Mutational analysis of a minibinder against a Bradyrhizobium DUF1311 domain-containing protein

The surface that the binder covers on its target, a DUF1311 domain-containing protein from Bradyrhizobium, is built from helices and their adjoining loops. It presents a patch of aromatic and methionine side chains, charged residues of both signs, and a stretch of accessible backbone. The binder is a helical miniprotein of 89 residues. All structures and binding effects described here are inferred by computation rather than observed.

Target sequence: MRLRFWVAGPALVLLEGFLGGAALAAEECQAKSTSMDDIVVALNAAPGCERAMKQFEACAYGASGDVQFGEVVEKKCEADFIGQLQPPQKLSYQRELRVCDQKYRSKSGTMYISATAFCRAEVAQRYSQRALKAGRAGR

Starting binder sequence: MSEKNMKIALYWFKKLLKMGVPHDDVDEISHLLEKVLKGEEVSDEEVERTFELLLKNLPEEVIEEFLEVIKEINPEVYEEFMKLVEKEE

Co-folded model of the target and the binder:
């Protein structure tokens, strides 16, 4: 029943150079070493929320250390919007963070811990993106 | 597992979760990928089971991307997947 599966095979040959680099096209971690301190330095050195998020993706362990890295990124993103939120919006932001904290509560394992940290950072990133776009549009 | 291979595993783990794949299916798919990345032996039954889960949960384009990763790491496991792809007409 998957006729598109067979038709797509020849088209993938034309895209081989593009698709083969998915893991190789990832942004390089700018930390001086794999130590947590050096990764935190790299995250803080990133200019703004979007660059910090890309560094988080590049530097992440896939383990509990990612909680600390995610918190650094959350703070960098929050700098763009947290002072501008009205009380209802602040409650919504806090609720979205709690959704992340509860999303995988029935699962165990270090990759679920990492996924939670990314979920939280991505909430902050979305709020940052909206705040930055609203500032551009209002100017 | 190497730093590069951990990043590949984490990328796919998060991607599957974001696509709404049931968490137990994410665990099974990720387990096979981790075994491949670690260079551990993978049985024909594990390949067949994982292929069933890929078909159940993912669009063709994403399955092809996943199999390209397998090909780069372990061509023998990739060939086993491709036997199943050919049967899926």
């Amino acid at each position: 029943m998957r006729l598109r599966f067979w038709v797509a095979g020849p088209a993938l040959v034309l895209l081989e150079g593009f698709l083969g680099g998915a893991a190789l096209a990832a942004e390089e971690c700018q930390a001086k070493s794999t130590s947590m301190d050096d990764i935190v330095v790299a995250l803080n050195a990133a200019p703004g929320c979007e660059r910090a998020m890309k560094q988080f993706e590049a530097c992440a362990y896939g383990a509990s250390g990612d909680v600390q890295f995610g918190e650094v990124v959350e703070k960098k993103c929050e700098a763009d919007f947290i002072g501008q939120l009205q009380p209802p919006q602040k409650l919504s932001y806090q609720r979205e963070l709690r959704v992340c904290d509860q999303k995988y509560r029935s699962k165990s394992g270090t990759m679920y811990i990492s996924a939670t940290a990314f979920c939280r950072a991505e909430v902050a990133q979305r709020y940052s993106q909206r705040a930055l776009k609203a500032g551009r549009a209002g100017r | 597992m190497s730093e590069k291979n951990m990043k590949i595993a984490l990328y796919w783990f998060k991607k599957l979760l974001k696509m709404g794949v049931p968490h137990d299916d994410v665990d099974e798919i990720s387990h096979l990928l981790e075994k491949v990345l670690k260079g551990e032996e993978v049985s024909d039954e594990e390949v067949e089971r994982t292929f069933e889960l890929l078909l159940k949960n993912l669009p063709e384009e994403v399955i092809e991307e996943f199999l390209e990763v397998i090909k780069e790491i372990n061509p023998e496991v990739y060939e086993e997947f491709m036997k199943l792809v050919e049967k899926e007409e």

In helix 1 of the starting binder, K7 hydrogen-bonds to the backbone of target A58, and L10 rests on target G62. Binder F13, K14 and L17 cover the patch formed by target Y104, M111, Y112 and F118, while binder K18 pairs with target E122. From helix 2, binder H23, D24 and D27 gather around target K107, and helix 4 touches the target's N-terminal segment. Each candidate is made from, and compared with, the best design so far, called the template.

1. The first candidate combines Y11→K, K14→R, E60→D and E88→A, and in the model it appears to enhance binding. Binder R14 keeps the lysine's contact with target F118 and adds a salt bridge to target E122. In helix 4, D60 lies against target R2 instead of R4 and F5, while binder E3 newly meets target T34. Binder positions 11 and 88 make no lasting contact before or after. The salt bridge is a plausible contributor, although no mutation is tested alone. All four are carried forward.

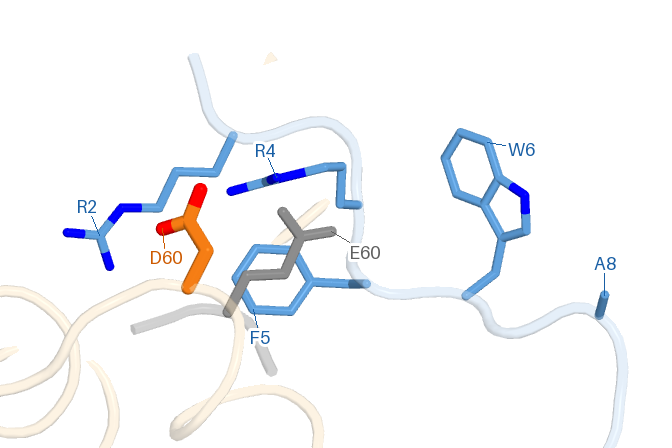
Binder E60→D, with the old side chain in gray, the new one in orange, and target residues including R2, R4 and F5 in blue. Here and below, any dashes link polar atoms that lie close in one sampled model; the text counts only contacts that most of the models share.

2. The model estimates that K7→Y, F13→W, D60→A and E68→D together greatly diminish binding. In the template, binder K7 bonds to the backbone of target A58, F13 sits on target M111 and Y112, and D60 touches target R2; E68 has no regular partner. The variant cannot be placed reliably on the target, so its contacts are unknown, and the loss cannot be assigned to any one mutation. The template is retained.

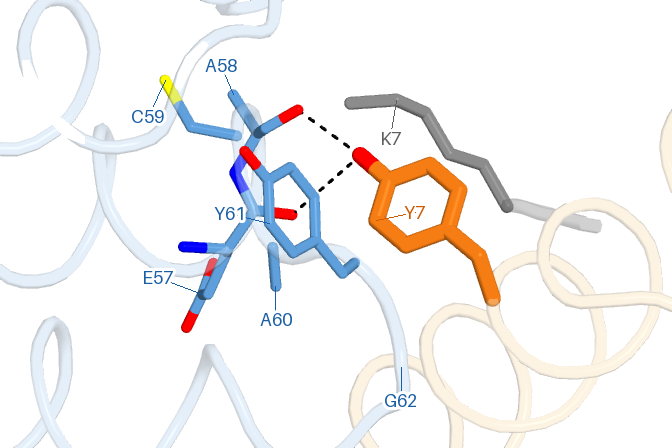
Binder K7→Y beside target residues E57 to G62.

3. Engagement of the target by the H23→Y and L55→V variant is predicted to intensify. Binder Y23, in helix 2, lies against target Y104 and K107 as the histidine did, and its larger ring may cover them more fully. Position 55, in helix 3, has no persistent contact with either side chain, while binder V85 gains one with target L3. Position 23 is the likelier source of the improvement, but the two are not separated, and both enter the template.

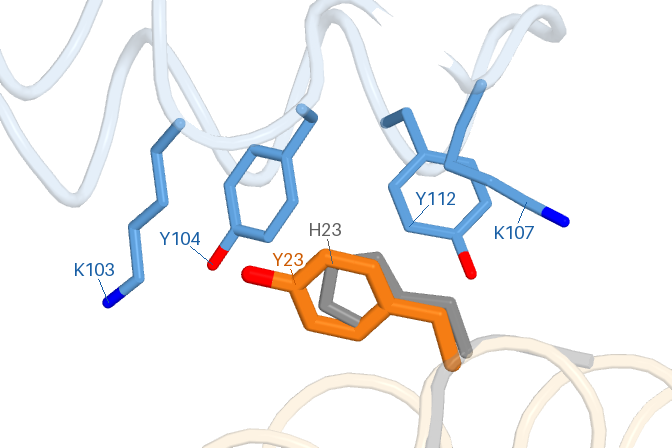
Binder H23→Y with target K103, Y104, K107 and Y112.

4. Against the target, the V55→Y form is computed to perform on a par with the template. Like the valine, the tyrosine finds no stable partner, yet the binder shifts. The backbone of binder Y23 gains a hydrogen bond to target Y112, and binder E89 reaches target M1, whereas binder E3 and L10 leave target T34 and A60, respectively. These changes may offset one another, and the mutation is not kept.

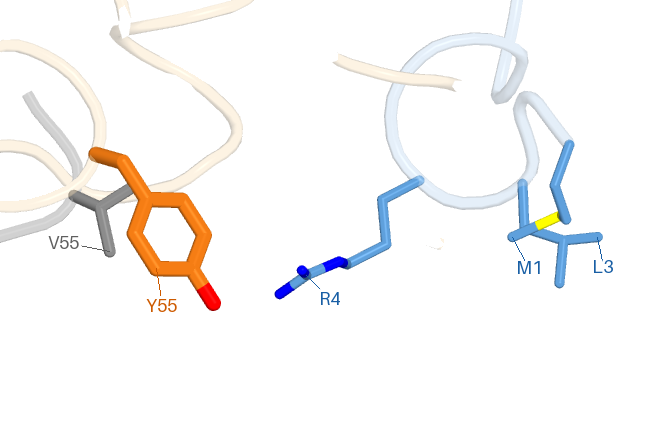
Binder V55→Y with target M1, L3 and R4.

5. For the V26→F variant, the prediction comes to this: it binds the target far worse. Binder V26, in helix 2, only grazes target Y112, and with phenylalanine no dependable bound arrangement emerges. The ring may be too bulky for this space, disturbing either the interface or the binder's own helix packing. Valine stays.

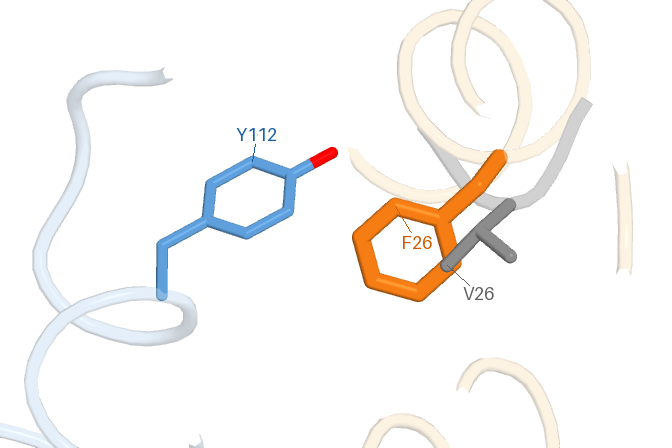
Binder V26→F beside target Y112.

6. The candidate carrying E3→Y, V26→F, E64→I and E68→I is expected to lose much of its affinity. In the template, binder E3 touches target T34, V26 skims target Y112, E64 lies on target F5 and W6, and E68 has no consistent contact. The new complex is too uncertain to interpret. Since V26→F alone produces a large predicted loss, it could account for this one, which says little about the other mutations. None is adopted.

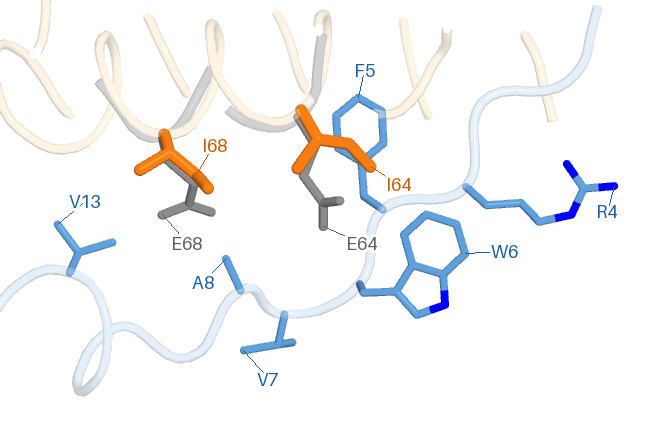
Binder E64→I and E68→I, with the variant laid onto the earlier design's pose, near target residues including R4, F5 and W6.

7. The mutation modeled here is D24→A, and it appears to impair binding. Binder D24, in helix 2, forms a salt bridge with K107 in a target loop, whereas the short, uncharged alanine holds no contact. The lost charge pair is the probable cause, suggesting that binder D27, which pairs with the same lysine, does not fully compensate. The template keeps D24.

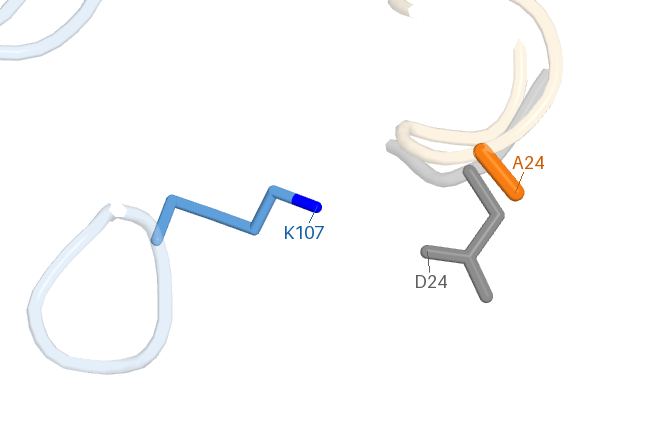
Binder D24→A beside target K107.

8. By the model's estimate, R14→Y sharply diminishes binding. Binder Y14 still meets target F118, also lies against target A115 and E122, and hydrogen-bonds to E122. However, the arginine's salt bridge is gone, and binder L10 loses its contact with target M111. A neutral hydroxyl seems a poor substitute for a positive charge facing this glutamate, and the rigid ring may also alter how helix 1 sits. Arginine is retained.

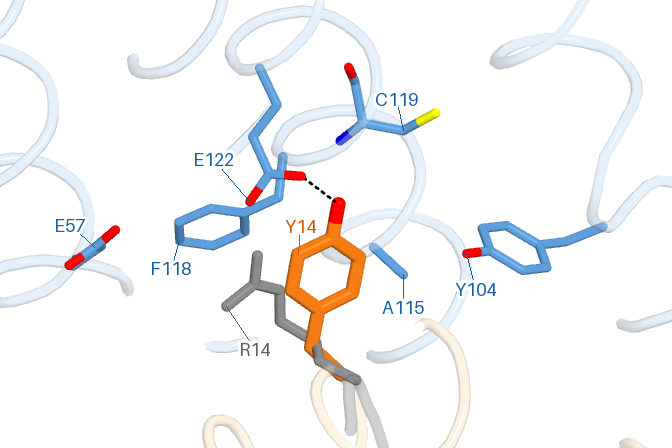
Binder R14→Y with target residues including A115, F118 and E122.

9. Engagement of the target by the F13→R variant is predicted to wane severely. Binder F13, in helix 1, rests on target M111 and Y112, a largely nonpolar surface well suited to a phenyl ring. The arginine variant yields no trustworthy placement, plausibly because burying a charge there is costly. The template is unchanged.

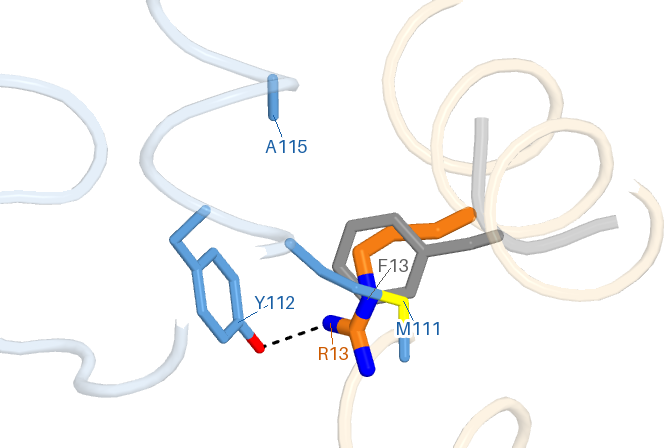
Binder F13→R with target M111, Y112 and A115.

10. Against the target, the form with R14→W and E64→V performs far worse than the template in the model. The mutations replace the binder arginine that engages target F118 and E122 and the helix 4 glutamate that touches target F5 and W6. No new contacts can be read with confidence. Loss of the charge at position 14 would agree with candidate 8, though E64→V may contribute. Both are set aside.

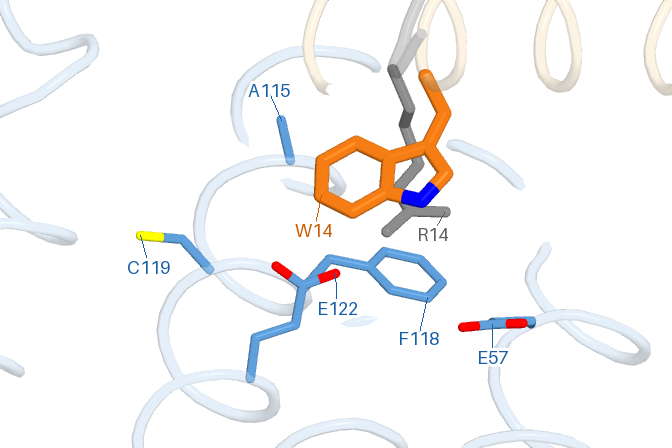
Binder R14→W with target residues including A115, F118 and E122.

11. With the Y23→P variant, the computed result is weaker binding. Binder P23 still touches target Y104 and K107, and it adds packing and a backbone hydrogen bond with target Y112, while binder E3 parts from target T34. The local contacts do not readily explain the decline. Proline may offer less surface than an aromatic ring, or constrain helix 2 unfavorably. Tyrosine remains.

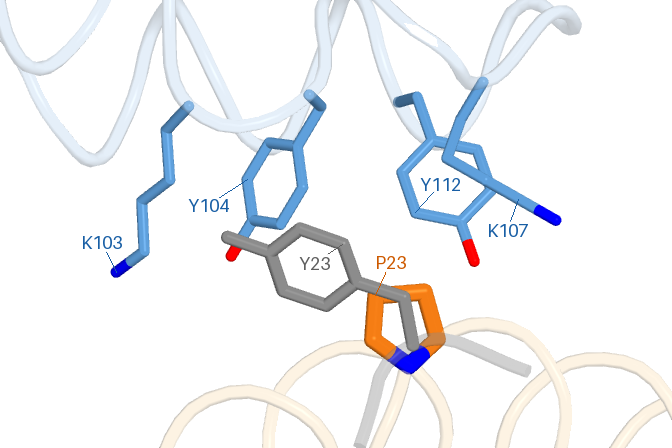
Binder Y23→P with target K103, Y104, K107 and Y112.

12. The F13→V variant is expected to lose a great deal of affinity. Valine preserves the nonpolar character of binder F13, yet the model finds no convincing complex. Hydrophobicity alone therefore seems insufficient, perhaps because a short, branched side chain cannot span target M111 and Y112 as the ring does. The mutation is discarded.

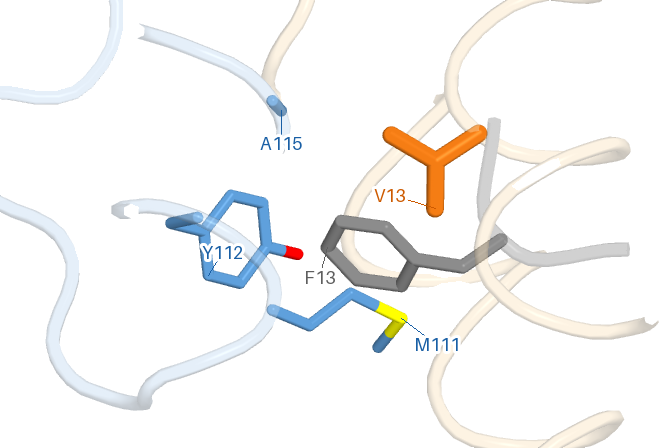
Binder F13→V with target M111, Y112 and A115.

13. What is modeled in this case is F13→G, and it appears to impair binding heavily. Glycine removes the binder side chain that covers target M111 and Y112 and may also destabilize helix 1; the bound position is again unresolved. Together with the arginine and valine variants, this suggests a need for the phenyl ring itself, and F13 stays.

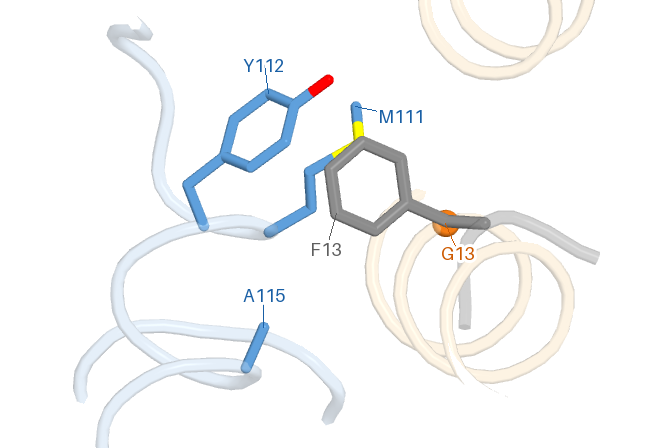
Binder F13→G with target M111, Y112 and A115.

14. The model estimates that E3→I boosts binding. Near the start of helix 1, binder I3 keeps the glutamate's contact with target T34 and also reaches target Y61, both loop residues. Binder M6, K7 and L10 now settle against Y61 as well. Replacing a charge with a branched hydrocarbon probably helps this end of the helix close around the aromatic ring. The mutation joins the template.

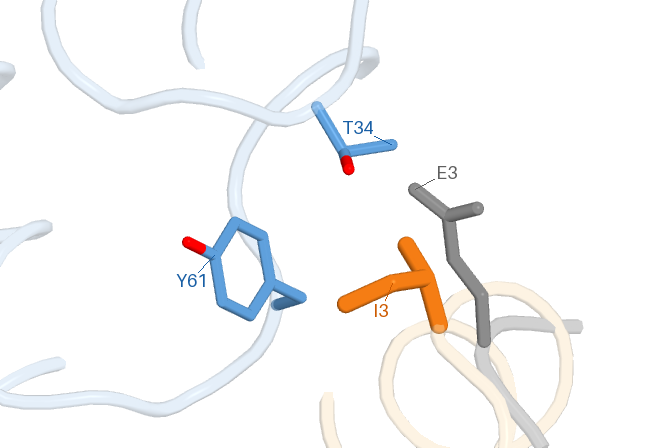
Binder E3→I with target T34 and Y61.

15. Engagement of the target by the E65→S variant is predicted to persist essentially unchanged. Neither glutamate nor serine at this position in binder helix 4 makes a sustained contact with the target, which is consistent with a neutral result. The mutation is not carried forward.

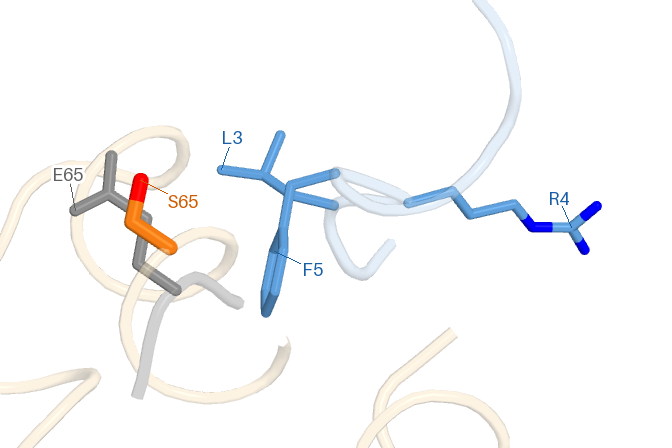
Binder E65→S with target L3, R4 and F5.

16. Against the target, the Y23→W form is computed to perform about as well as the template. In the current template, binder Y23 lies on target Y104 and K107, hydrogen-bonds to the backbone of target K103, and bonds through its own backbone to target Y112. Tryptophan lacks these hydrogen bonds but rests against K103, Y104 and K107, so its broader ring may make up the difference. Tyrosine is kept.

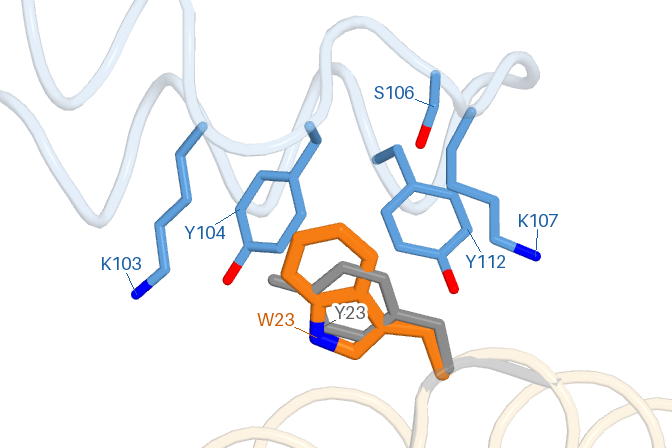
Binder Y23→W, with the old binder laid onto the new pose, near target residues including K103, Y104, K107 and Y112.

The best design overall is candidate 14, which carries E3→I, Y11→K, K14→R, H23→Y, L55→V, E60→D and E88→A. It is predicted to bind far better than the starting design, and its interface is modeled with confidence.

Final binder sequence: MSIKNMKIALKWFRKLLKMGVPYDDVDEISHLLEKVLKGEEVSDEEVERTFELLVKNLPDEVIEEFLEVIKEINPEVYEEFMKLVEKAE

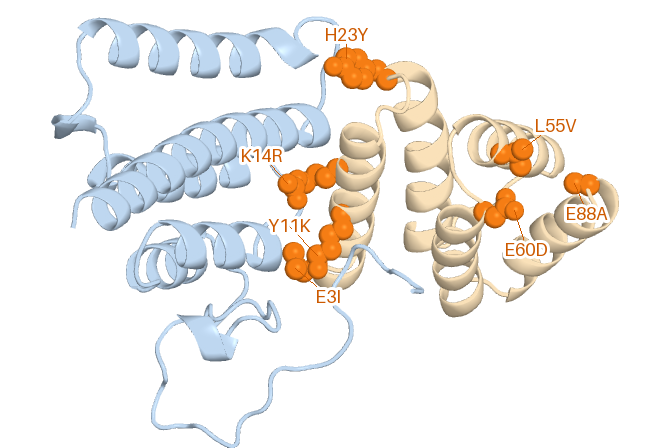
The final complex, with the target in pale blue, the binder in pale orange, and side chains that differ from the start as orange spheres.

The predictions favor an interface carried by binder helices 1 and 2; the earlier helix 4 contacts with the target's N-terminus are absent from the final model. On helix 1, they favor a nonpolar residue such as isoleucine at position 3, joining M6, K7 and L10 around target Y61, and phenylalanine at position 13 over target M111 and Y112. Position 14 is best served by a long, positive side chain, with arginine lying on target F118 and sharing target E122 with binder K18. On helix 2, tyrosine or tryptophan suits position 23 against target Y104 and K107, while acidic residues at 24 and 27 complement that lysine. The predictions argue against a small or charged residue at binder position 13, an aromatic in place of the charge at 14, proline at 23, removal of the acid at 24, and the bulk of phenylalanine at 26.